# Reading a nanobody interface, one substitution at a time

The target is a stress-response A/B barrel domain-containing protein from Fusarium, and the sequence shown may be one domain of it. Everything said here about structure and binding is a plausible computed prediction, not a measurement. Residues are numbered sequentially along each chain.

Target sequence: MANRIHRITMFKMPSKDDQAVLLEQYNKLSANQQKDGKPYILSMVVGAADEDARSQGYHFVSKTEFASMEDMKYYDDECKAHNDLKTAVKTLGVQGVLTIYFKPQAIGGVDNA

Starting nanobody, the first baseline: QVQLVESGGGSVQAGGSLRLSCAASGNVAILAVMGWFRQGPGKEREGVASINVETDATYYTDSVKGRFTISQDNAKNTIYLQMNSLKPEDTAMYFCAGQRFAWSDSLLASDVDYWGRGTQVTVSS

Predicted starting complex, target first:
Amino acid sequence: MANRIHRITMFKMPSKDDQAVLLEQYNKLSANQQKDGKPYILSMVVGAADEDARSQGYHFVSKTEFASMEDMKYYDDECKAHNDLKTAVKTLGVQGVLTIYFKPQAIGGVDNA
Amino acid sequence: QVQLVESGGGSVQAGGSLRLSCAASGNVAILAVMGWFRQGPGKEREGVASINVETDATYYTDSVKGRFTISQDNAKNTIYLQMNSLKPEDTAMYFCAGQRFAWSDSLLASDVDYWGRGTQVTVSS
């Protein structure tokens, strides 16, 4: 269970209209993502950031989980649904994109007791 | 509003070396990745090498590993491709490429936002 790749992508995107378009693109990604004809993204949570001075200009976030590095590289390099999202992003007022990924090293919270 | 201008192409015998340069101008602050593609006669453009301008992380396609080196001079907004041990198979038009975002740790034409006009490299046996 600790072998999943967790990934966070954040967008600097001040336009609320553009954030709404991006959210729709993530809904399409969720519906259309597939590898060898099957869904492969294990978890996807997406939303606009609430106002907070600590956000440092990031307005939108997605969190995804993959079974392996191979699936995450497929997401980046070969997934048609993700490529459609990247194409749509080119038309939006995005000022920056930050991506990090990791394997869990500590797991906690009341739901994981 | 980003312009990419390549230089340093030319003809060389097999085993020789060339150094390509690509100067970026305009709104260069929006670029996260710069790199090189090449296109041989009748072939698709293929990625050669790239560099993340913030982290210096590099990518090389397998056929050039150990022979080509990408580098950057941030003060001049310029990247370089040092090409050593050149082979006739390296003959191609070489294009500078710029990406607004680092979508992948490899180099994909679909991720490129800005292209240079290209510079010809010819390697004779």

## 1. F101->T, S104->P, L108->K, V112->P

All four positions lie in CDR3, the binder's longest loop. F101 packs against the target's V94, G96 and V97, S104 hydrogen-bonds to the target's D77, L108 rests on D77, and V112 only grazes K90. Can the loop take two prolines, a lysine and a smaller residue at 101?

The variant is predicted to diminish binding severely, and the model no longer finds a dependable placement for it. Proline has no side-chain group to hydrogen-bond with D77, which may contribute. The baseline stays.

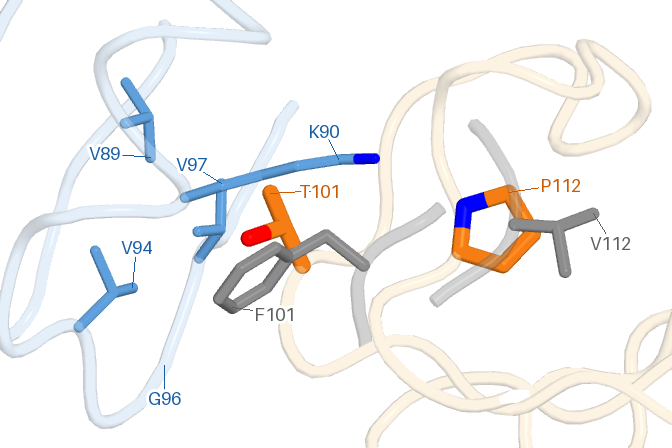
Substitutions F101->T and V112->P near target residues V89, K90, V94, G96 and V97, with the old side chains gray, the new ones orange and the target blue. In every panel, a dashed line is a polar contact in that particular model; a bond that most other predictions lack is treated as absent in the text.

## 2. F101->Y, L108->Y, D111->N

F101 and L108 make the contacts just described, while the binder's D111 forms a salt bridge with the target's K86. What happens when two hydrophobic residues become tyrosine and the aspartate becomes its neutral relative?

This one underperforms the baseline in silico by a wide margin, again with no reliable pose. Asparagine carries no charge to pair with K86, a likely part of the loss, though three substitutions arrive together. The baseline is unchanged.

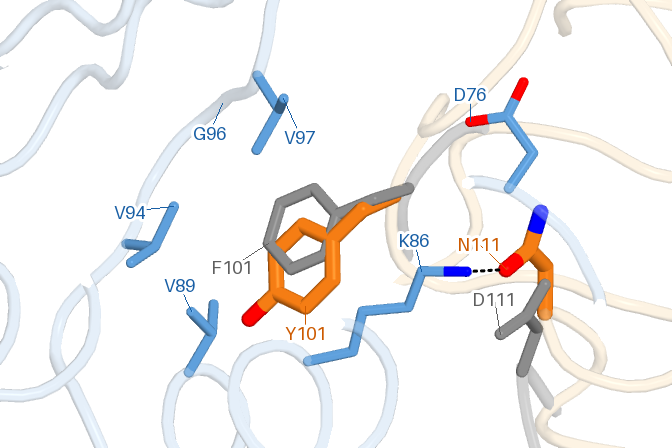
Substitutions F101->Y and D111->N near target residues D76, K86, V89, V94, G96 and V97.

## 3. F101->D, W103->Y

The binder's W103 packs on the target's K86 and V89, next to the patch that F101 covers. Would an acidic residue at 101 and a smaller aromatic at 103 hold the same surface?

Binding is predicted to drop sharply, and the modelled binding position is lost. A charged aspartate probably suits the hydrophobic V94 and V97 poorly, but the step cannot separate that from the change at 103. The baseline carries on as before.

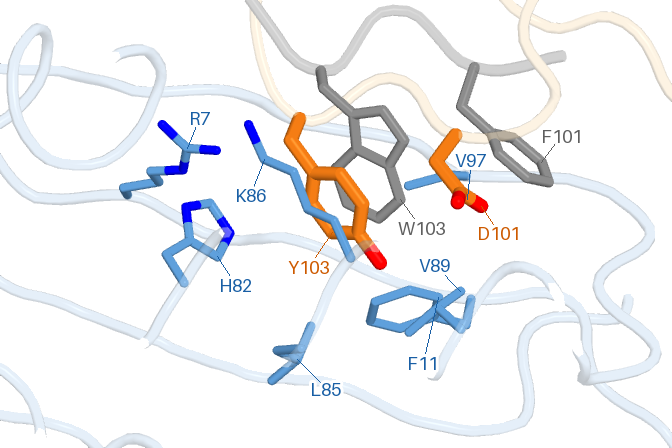
Substitutions W103->Y and F101->D near target residues R7, F11, H82, L85, K86, V89 and V97.

## 4. F101->D, S104->D, S110->L, D113->W

S104 hydrogen-bonds to the target's D77, and S110 reaches K90 through a hydrogen bond from its own backbone. D113, near the end of CDR3, has only marginal contact with K90. How does the interface respond to two new acids and two large hydrophobic residues?

The variant falls far behind in silico, without a trustworthy pose. At 104, the new negative charge would face the target's negative D77, so repulsion is a reasonable suspicion. Nothing is carried forward.

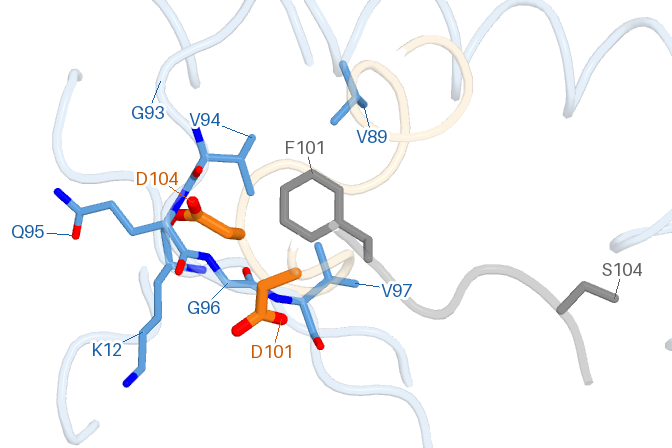
Substitutions S104->D and F101->D, laid onto the earlier design's pose, near target residues K12, V89, G93, V94, Q95, G96 and V97.

## 5. Q99->E, F101->Y

Q99 sits at the start of CDR3 with no steady target contact, and F101 packs on the target's V94, G96 and V97. Does a hydroxyl on the ring at 101 help, with a negative charge added nearby?

The pair is predicted to leave binding about where it was. Y101 now packs on V89, V94 and V97 and hydrogen-bonds to the backbone of V94. The binder's R100 gives up its own bond to that backbone and takes up one with K90's. The two changes may roughly cancel. The baseline is kept.

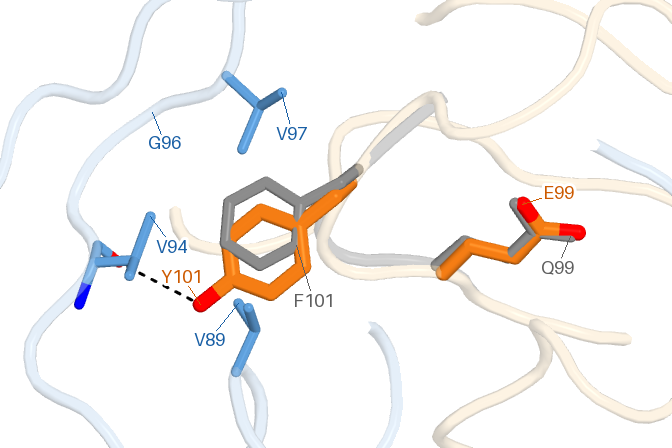
Substitutions F101->Y and Q99->E near target residues V89, V94, G96 and V97.

## 6. D111->W, D113->N

D111 holds its salt bridge with the target's K86, and D113 still only brushes K90. Could a large aromatic at 111 make up for the missing charge?

Apparently not: predicted binding diminishes greatly, and no dependable pose remains. Tryptophan cannot form a salt bridge with K86, which fits the result, although D113->N changes alongside it. The baseline stands.

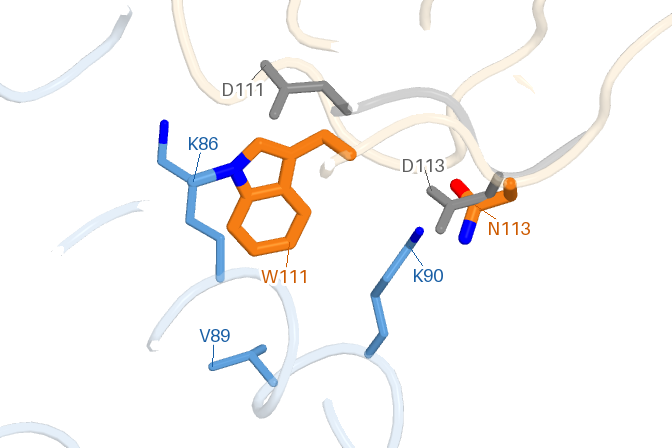
Substitutions D111->W and D113->N near target residues K86, V89 and K90.

## 7. S104->R, S106->Y, D111->Y

S104 and S106 each hydrogen-bond to the target's D77, and D111 pairs with K86. Arginine at 104 brings a charge opposite to D77's. Is that enough to support two tyrosines elsewhere in the loop?

In silico, the variant underperforms heavily and its placement becomes uncertain. Loss of the negative charge facing K86 is again a plausible contributor, but the three changes are not separated. The baseline remains.

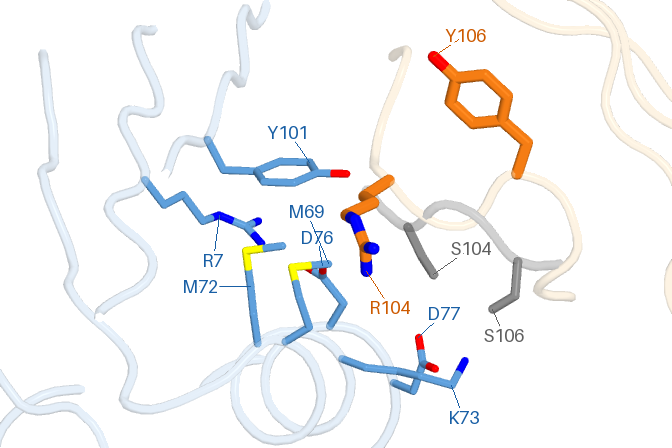
Substitutions S104->R and S106->Y near target residues R7, M69, M72, K73, D76, D77 and Y101.

## 8. S104->I, S110->R

Here S104, bonded to the target's D77, becomes a greasy residue, and S110, whose backbone bonds to K90, becomes a long positive one. Will the loop keep its grip?

The prediction is a large loss of binding, with no settled pose. Isoleucine's side chain cannot hydrogen-bond to D77, one probable cost among the effects of two substitutions. The baseline does not change.

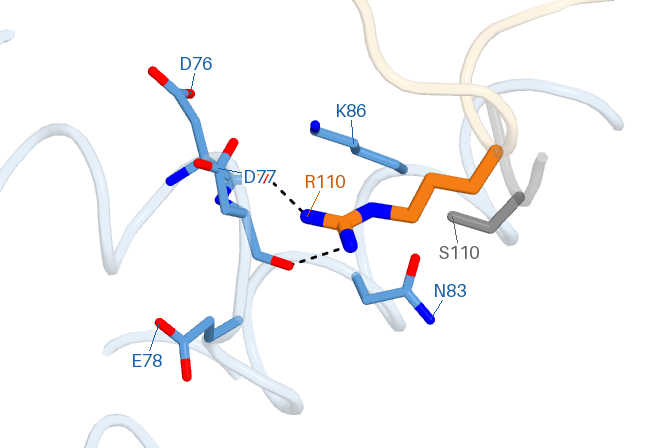
Substitution S110->R near target residues D76, D77, E78, N83 and K86.

## 9. S106->W, L108->I, V112->I

S106 hydrogen-bonds to the target's D77, L108 packs on D77, and V112 barely meets K90. What does a large aromatic at 106 do, alongside two modest hydrophobic swaps?

It underperforms the baseline in silico, plainly but less drastically than a lost pose would suggest. W106 packs on K73 and keeps a bond to D77, I108 touches D76 and D77, and the binder's D105 gains a bond to the target's Y101. In exchange, R100 loses the V94 backbone, F101 loses G96 and S104 loses D77. Tryptophan's bulk may disturb these neighbors. The baseline is retained.

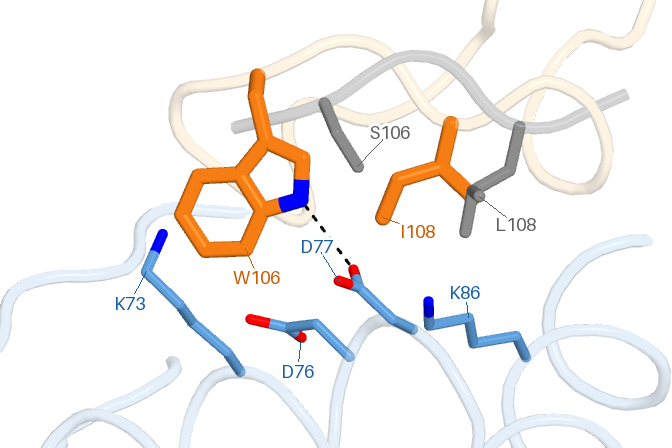
Substitutions L108->I and S106->W near target residues K73, D76, D77 and K86.

## 10. D105->T, D111->S, D113->E

The binder's D105 makes a salt bridge with the target's K73 but also lies close to the like-charged D77. D111 pairs with K86, and D113 has slight contact with K90. Is relief from D77 worth more than the charge pairs?

The variant is predicted to bind far less well, and the model cannot place it reliably. Two negative charges that faced target lysines are gone, a likely reason for the fall. The baseline stays in place.

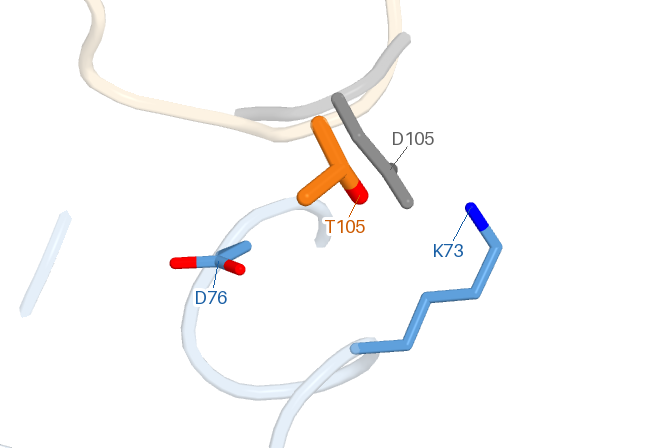
Substitution D105->T near target residues K73 and D76.

## 11. S104->N, L108->I, D113->G

These look like gentle changes: S104, bonded to the target's D77, stays polar, L108, packed on D77, stays hydrophobic, and D113 has little contact to lose. Do they pass unnoticed?

They do not. Predicted binding falls steeply and the pose is no longer dependable. The contacts offer no clear explanation, and the three substitutions cannot be told apart. The baseline is untouched.

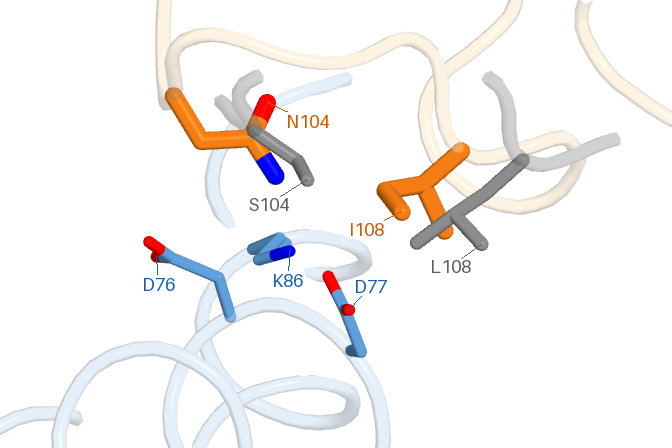
Substitutions L108->I and S104->N near target residues D76, D77 and K86.

## 12. N52->L, S106->K

N52, in CDR2, has no steady contact with the target, while S106 hydrogen-bonds to D77. Does a positive charge at 106 improve on that bond?

Predicted binding stays roughly level. K106 does form a salt bridge with D77, as opposite charges suggest, while L52 still touches nothing steadily. The new interaction replaces one with the same residue, so the net gain may be small. The baseline is kept.

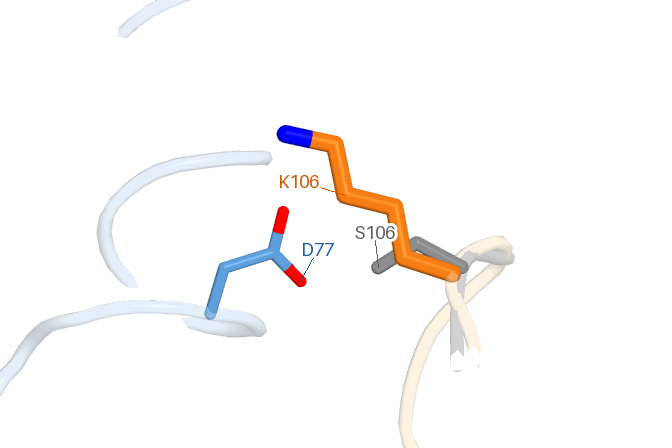
Substitution S106->K near target residue D77.

## 13. S106->K, S110->H

The same lysine returns, now with histidine at 110, where serine offers the target's K90 only a backbone hydrogen bond. What can a larger, polar ring add there?

The pair is predicted to boost binding, and both substitutions enter the baseline. K106 again pairs with D77. H110 keeps the backbone bond to K90, packs on N83 and K86, and hydrogen-bonds to T87 and to the backbone of N83. Since K106 brought no clear change beside L52, H110 is the likelier source of the gain, though it is never tested alone.

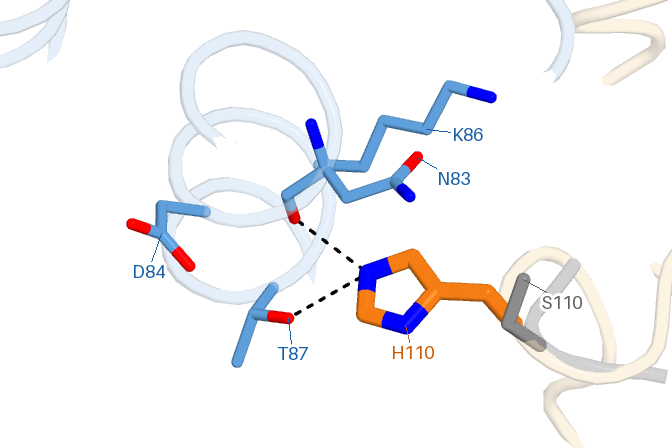
Substitution S110->H near target residues N83, D84, K86 and T87.

## 14. F101->S, S104->Y, L108->I, D111->E

On the new baseline, F101 still covers the target's V94, G96 and V97, S104 bonds to D77, L108 packs on D77, and D111 pairs with K86. Glutamate preserves the charge at 111. Does that keep the loop anchored while the other three change?

The variant underperforms badly in silico, with no convincing pose. Serine offers little hydrophobic surface to V94 and V97, which may matter, but four changes share the blame. The baseline holds.

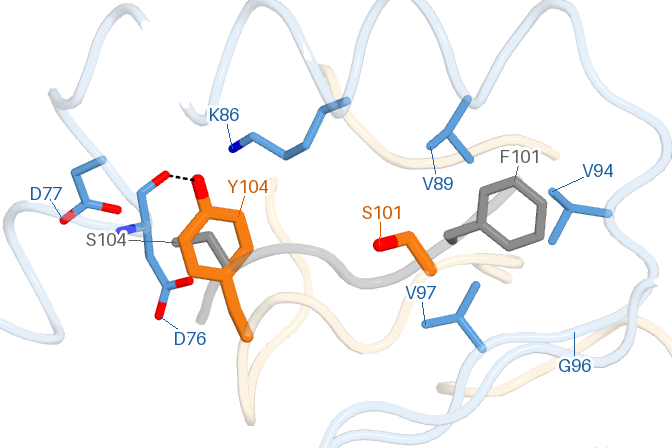
Substitutions F101->S and S104->Y near target residues D76, D77, K86, V89, V94, G96 and V97.

## 15. A29->P, F101->Y, D105->E, L107->F

A29 in CDR1 and L107 in CDR3 have no steady target contact. F101 packs on the target's hydrophobic patch, and D105 pairs with K73 while sitting near D77. Can a longer acid and a tyrosine work together here?

The combination outperforms the baseline in silico, and all four substitutions are carried forward. E105 keeps K73 without the close approach to D77, perhaps because its side chain is longer. Y101 packs on V94 and V97 and bonds to V94's backbone; R100 loses that backbone but packs on K90. P29 and F107 remain without steady contacts, and the credit cannot be divided.

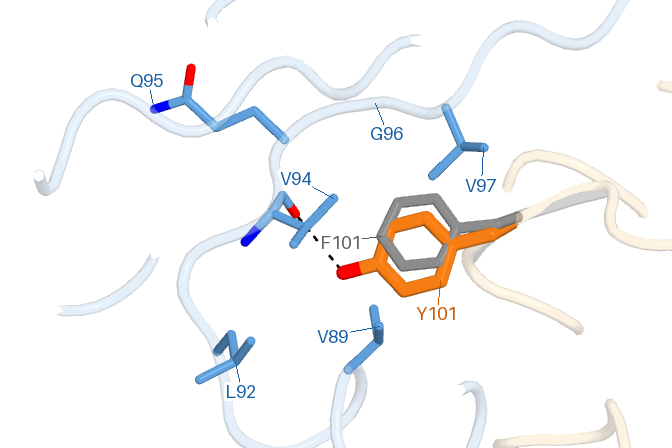
Substitution F101->Y near target residues V89, L92, V94, Q95, G96 and V97.

## 16. Y101->D, E105->L, H110->Q

Y101 now packs on the target's V94 and V97 and bonds to V94's backbone, E105 pairs with K73, and H110 holds N83, K86, T87 and K90. How much of this survives three replacements?

Too little, by prediction: binding diminishes greatly. D101 packs only on V97, L105 merely grazes the target's Y101, and Q110 keeps N83 packing and the backbone bond to K90 but loses the rest. Leucine cannot replace the charge facing K73, one probable cost. The baseline remains.

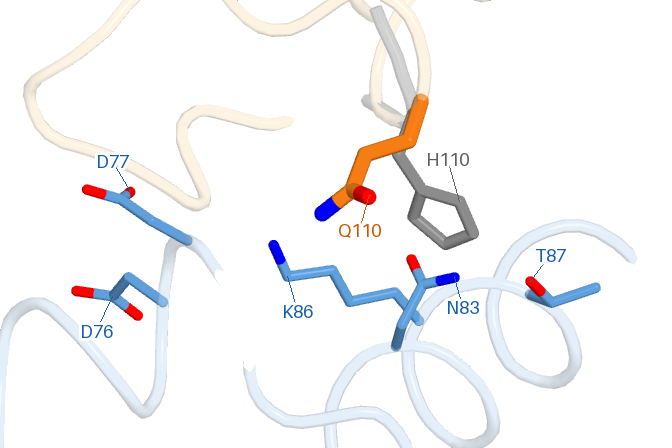
Substitution H110->Q near target residues D76, D77, N83, K86 and T87.

## 17. L108->P, H110->S

L108 packs on the target's D77, and H110 makes its several contacts around N83 and T87. Serine at 110 is the original residue. Does the loop simply return to its earlier behavior, with proline at 108?

Predicted binding drops by a large amount, and the reliable pose disappears. Because the starting design holds its pose with S110, proline, which restricts the backbone, is a reasonable suspect, though not an isolated one. The baseline is unchanged.

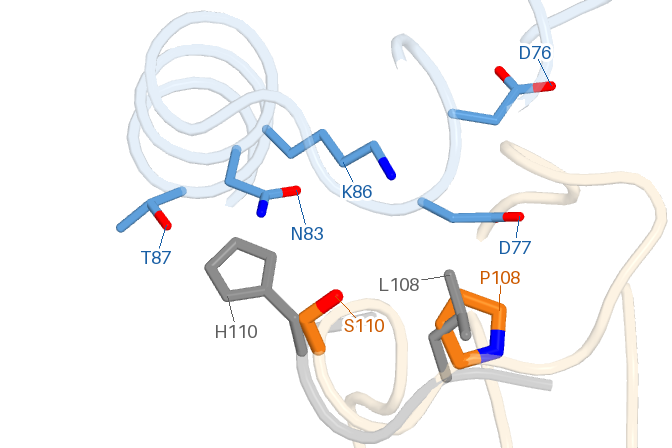
Substitutions H110->S and L108->P near target residues D76, D77, N83, K86 and T87.

## 18. R100->K, Y101->F, L108->F, H110->Y

R100 packs on the target's K90 and bonds to its backbone. Y101, L108 and H110 keep the roles described above. Every replacement resembles the residue it removes; is resemblance enough?

The variant falls far short of the baseline in silico. K100 has no steady contact, F101 packs on V94, G96 and V97 without the hydrogen bond, and F108 still packs on D77. Y110 keeps N83 packing and the backbone bond to K90 only, and the binder's W103 loses the target's F11. The lost hydrogen bonds may jointly explain the drop. Nothing moves forward.

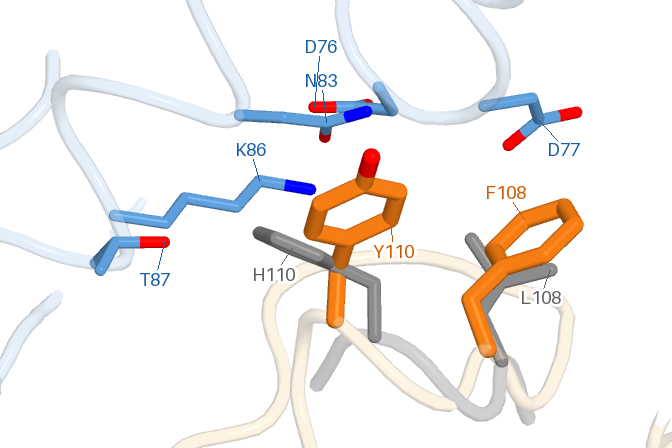
Substitutions H110->Y and L108->F near target residues D76, D77, N83, K86 and T87.

## 19. N52->F, Y101->V, A109->E

N52 in CDR2 and A109 in CDR3 lack steady contacts, while Y101 packs on the target's V94 and V97 and bonds to V94's backbone. Can a small hydrophobic residue do the work of tyrosine?

The set is predicted to boost binding, and all three substitutions join the baseline. V101 packs only on V97, yet R100 gains bonds to the backbones of V89 and L92, and W103 gains L85. Valine's smaller size may leave R100 more freedom. F52 and E109 still show no steady contact, so their part is unknown.

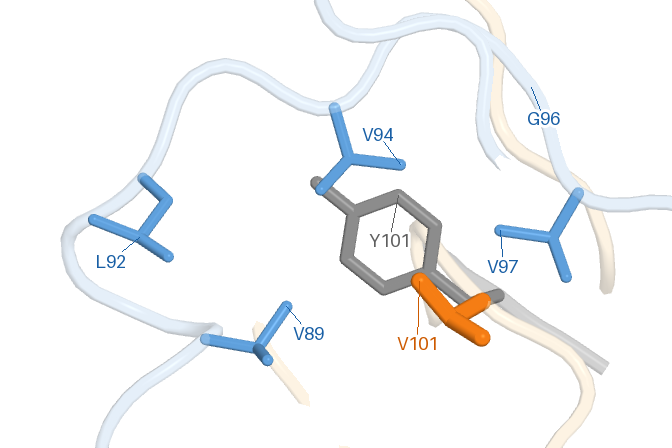
Substitution Y101->V near target residues V89, L92, V94, G96 and V97.

## The design that results

This last baseline is the best design overall, and it is predicted to bind far better than the starting nanobody.

Final nanobody: QVQLVESGGGSVQAGGSLRLSCAASGNVPILAVMGWFRQGPGKEREGVASIFVETDATYYTDSVKGRFTISQDNAKNTIYLQMNSLKPEDTAMYFCAGQRVAWSEKFLEHDVDYWGRGTQVTVSS

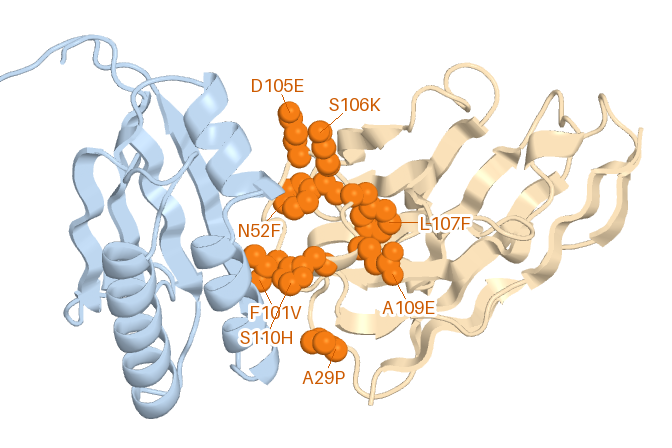
The whole final complex, with the target pale blue, the binder pale orange and the side chains that differ from the start shown as orange spheres.

## What this target wants from a binder

The predictions favor a CDR3 that matches a charged helical surface and a small hydrophobic patch at once. At 105 and 111, they favor acids facing K73 and K86. Glutamate serves well at 105, whereas every replacement of D111, glutamate included, appears in a failing combination. At 106, lysine suits D77.

Position 101 favors a hydrophobic or aromatic side chain against V97: phenylalanine, tyrosine and valine all occur in well-placed designs, while aspartate, serine and threonine occur only in poor ones. Beside it, arginine at 100 reaches the backbones of V89, K90 and L92, and the one lysine tried there loses steady contact. Tryptophan at 103 covers F11, L85, K86 and V89; its only replacement, tyrosine, was tried beside a disruptive-looking aspartate.

Histidine at 110 offers both packing and hydrogen bonds around N83 and T87, which glutamine and tyrosine only partly keep. Serine at 104 and leucine at 108, both meeting D77, are best left alone, since no step that changes either one improves on its baseline.

What to avoid, then, is acid on the hydrophobic patch, loss of the charges facing the lysines, and proline at 104, 108 or 112. These cautions stay tentative, because the substitutions always came in groups. The same doubt covers 29, 52, 107 and 109, which changed in successful steps without ever steadily touching the target.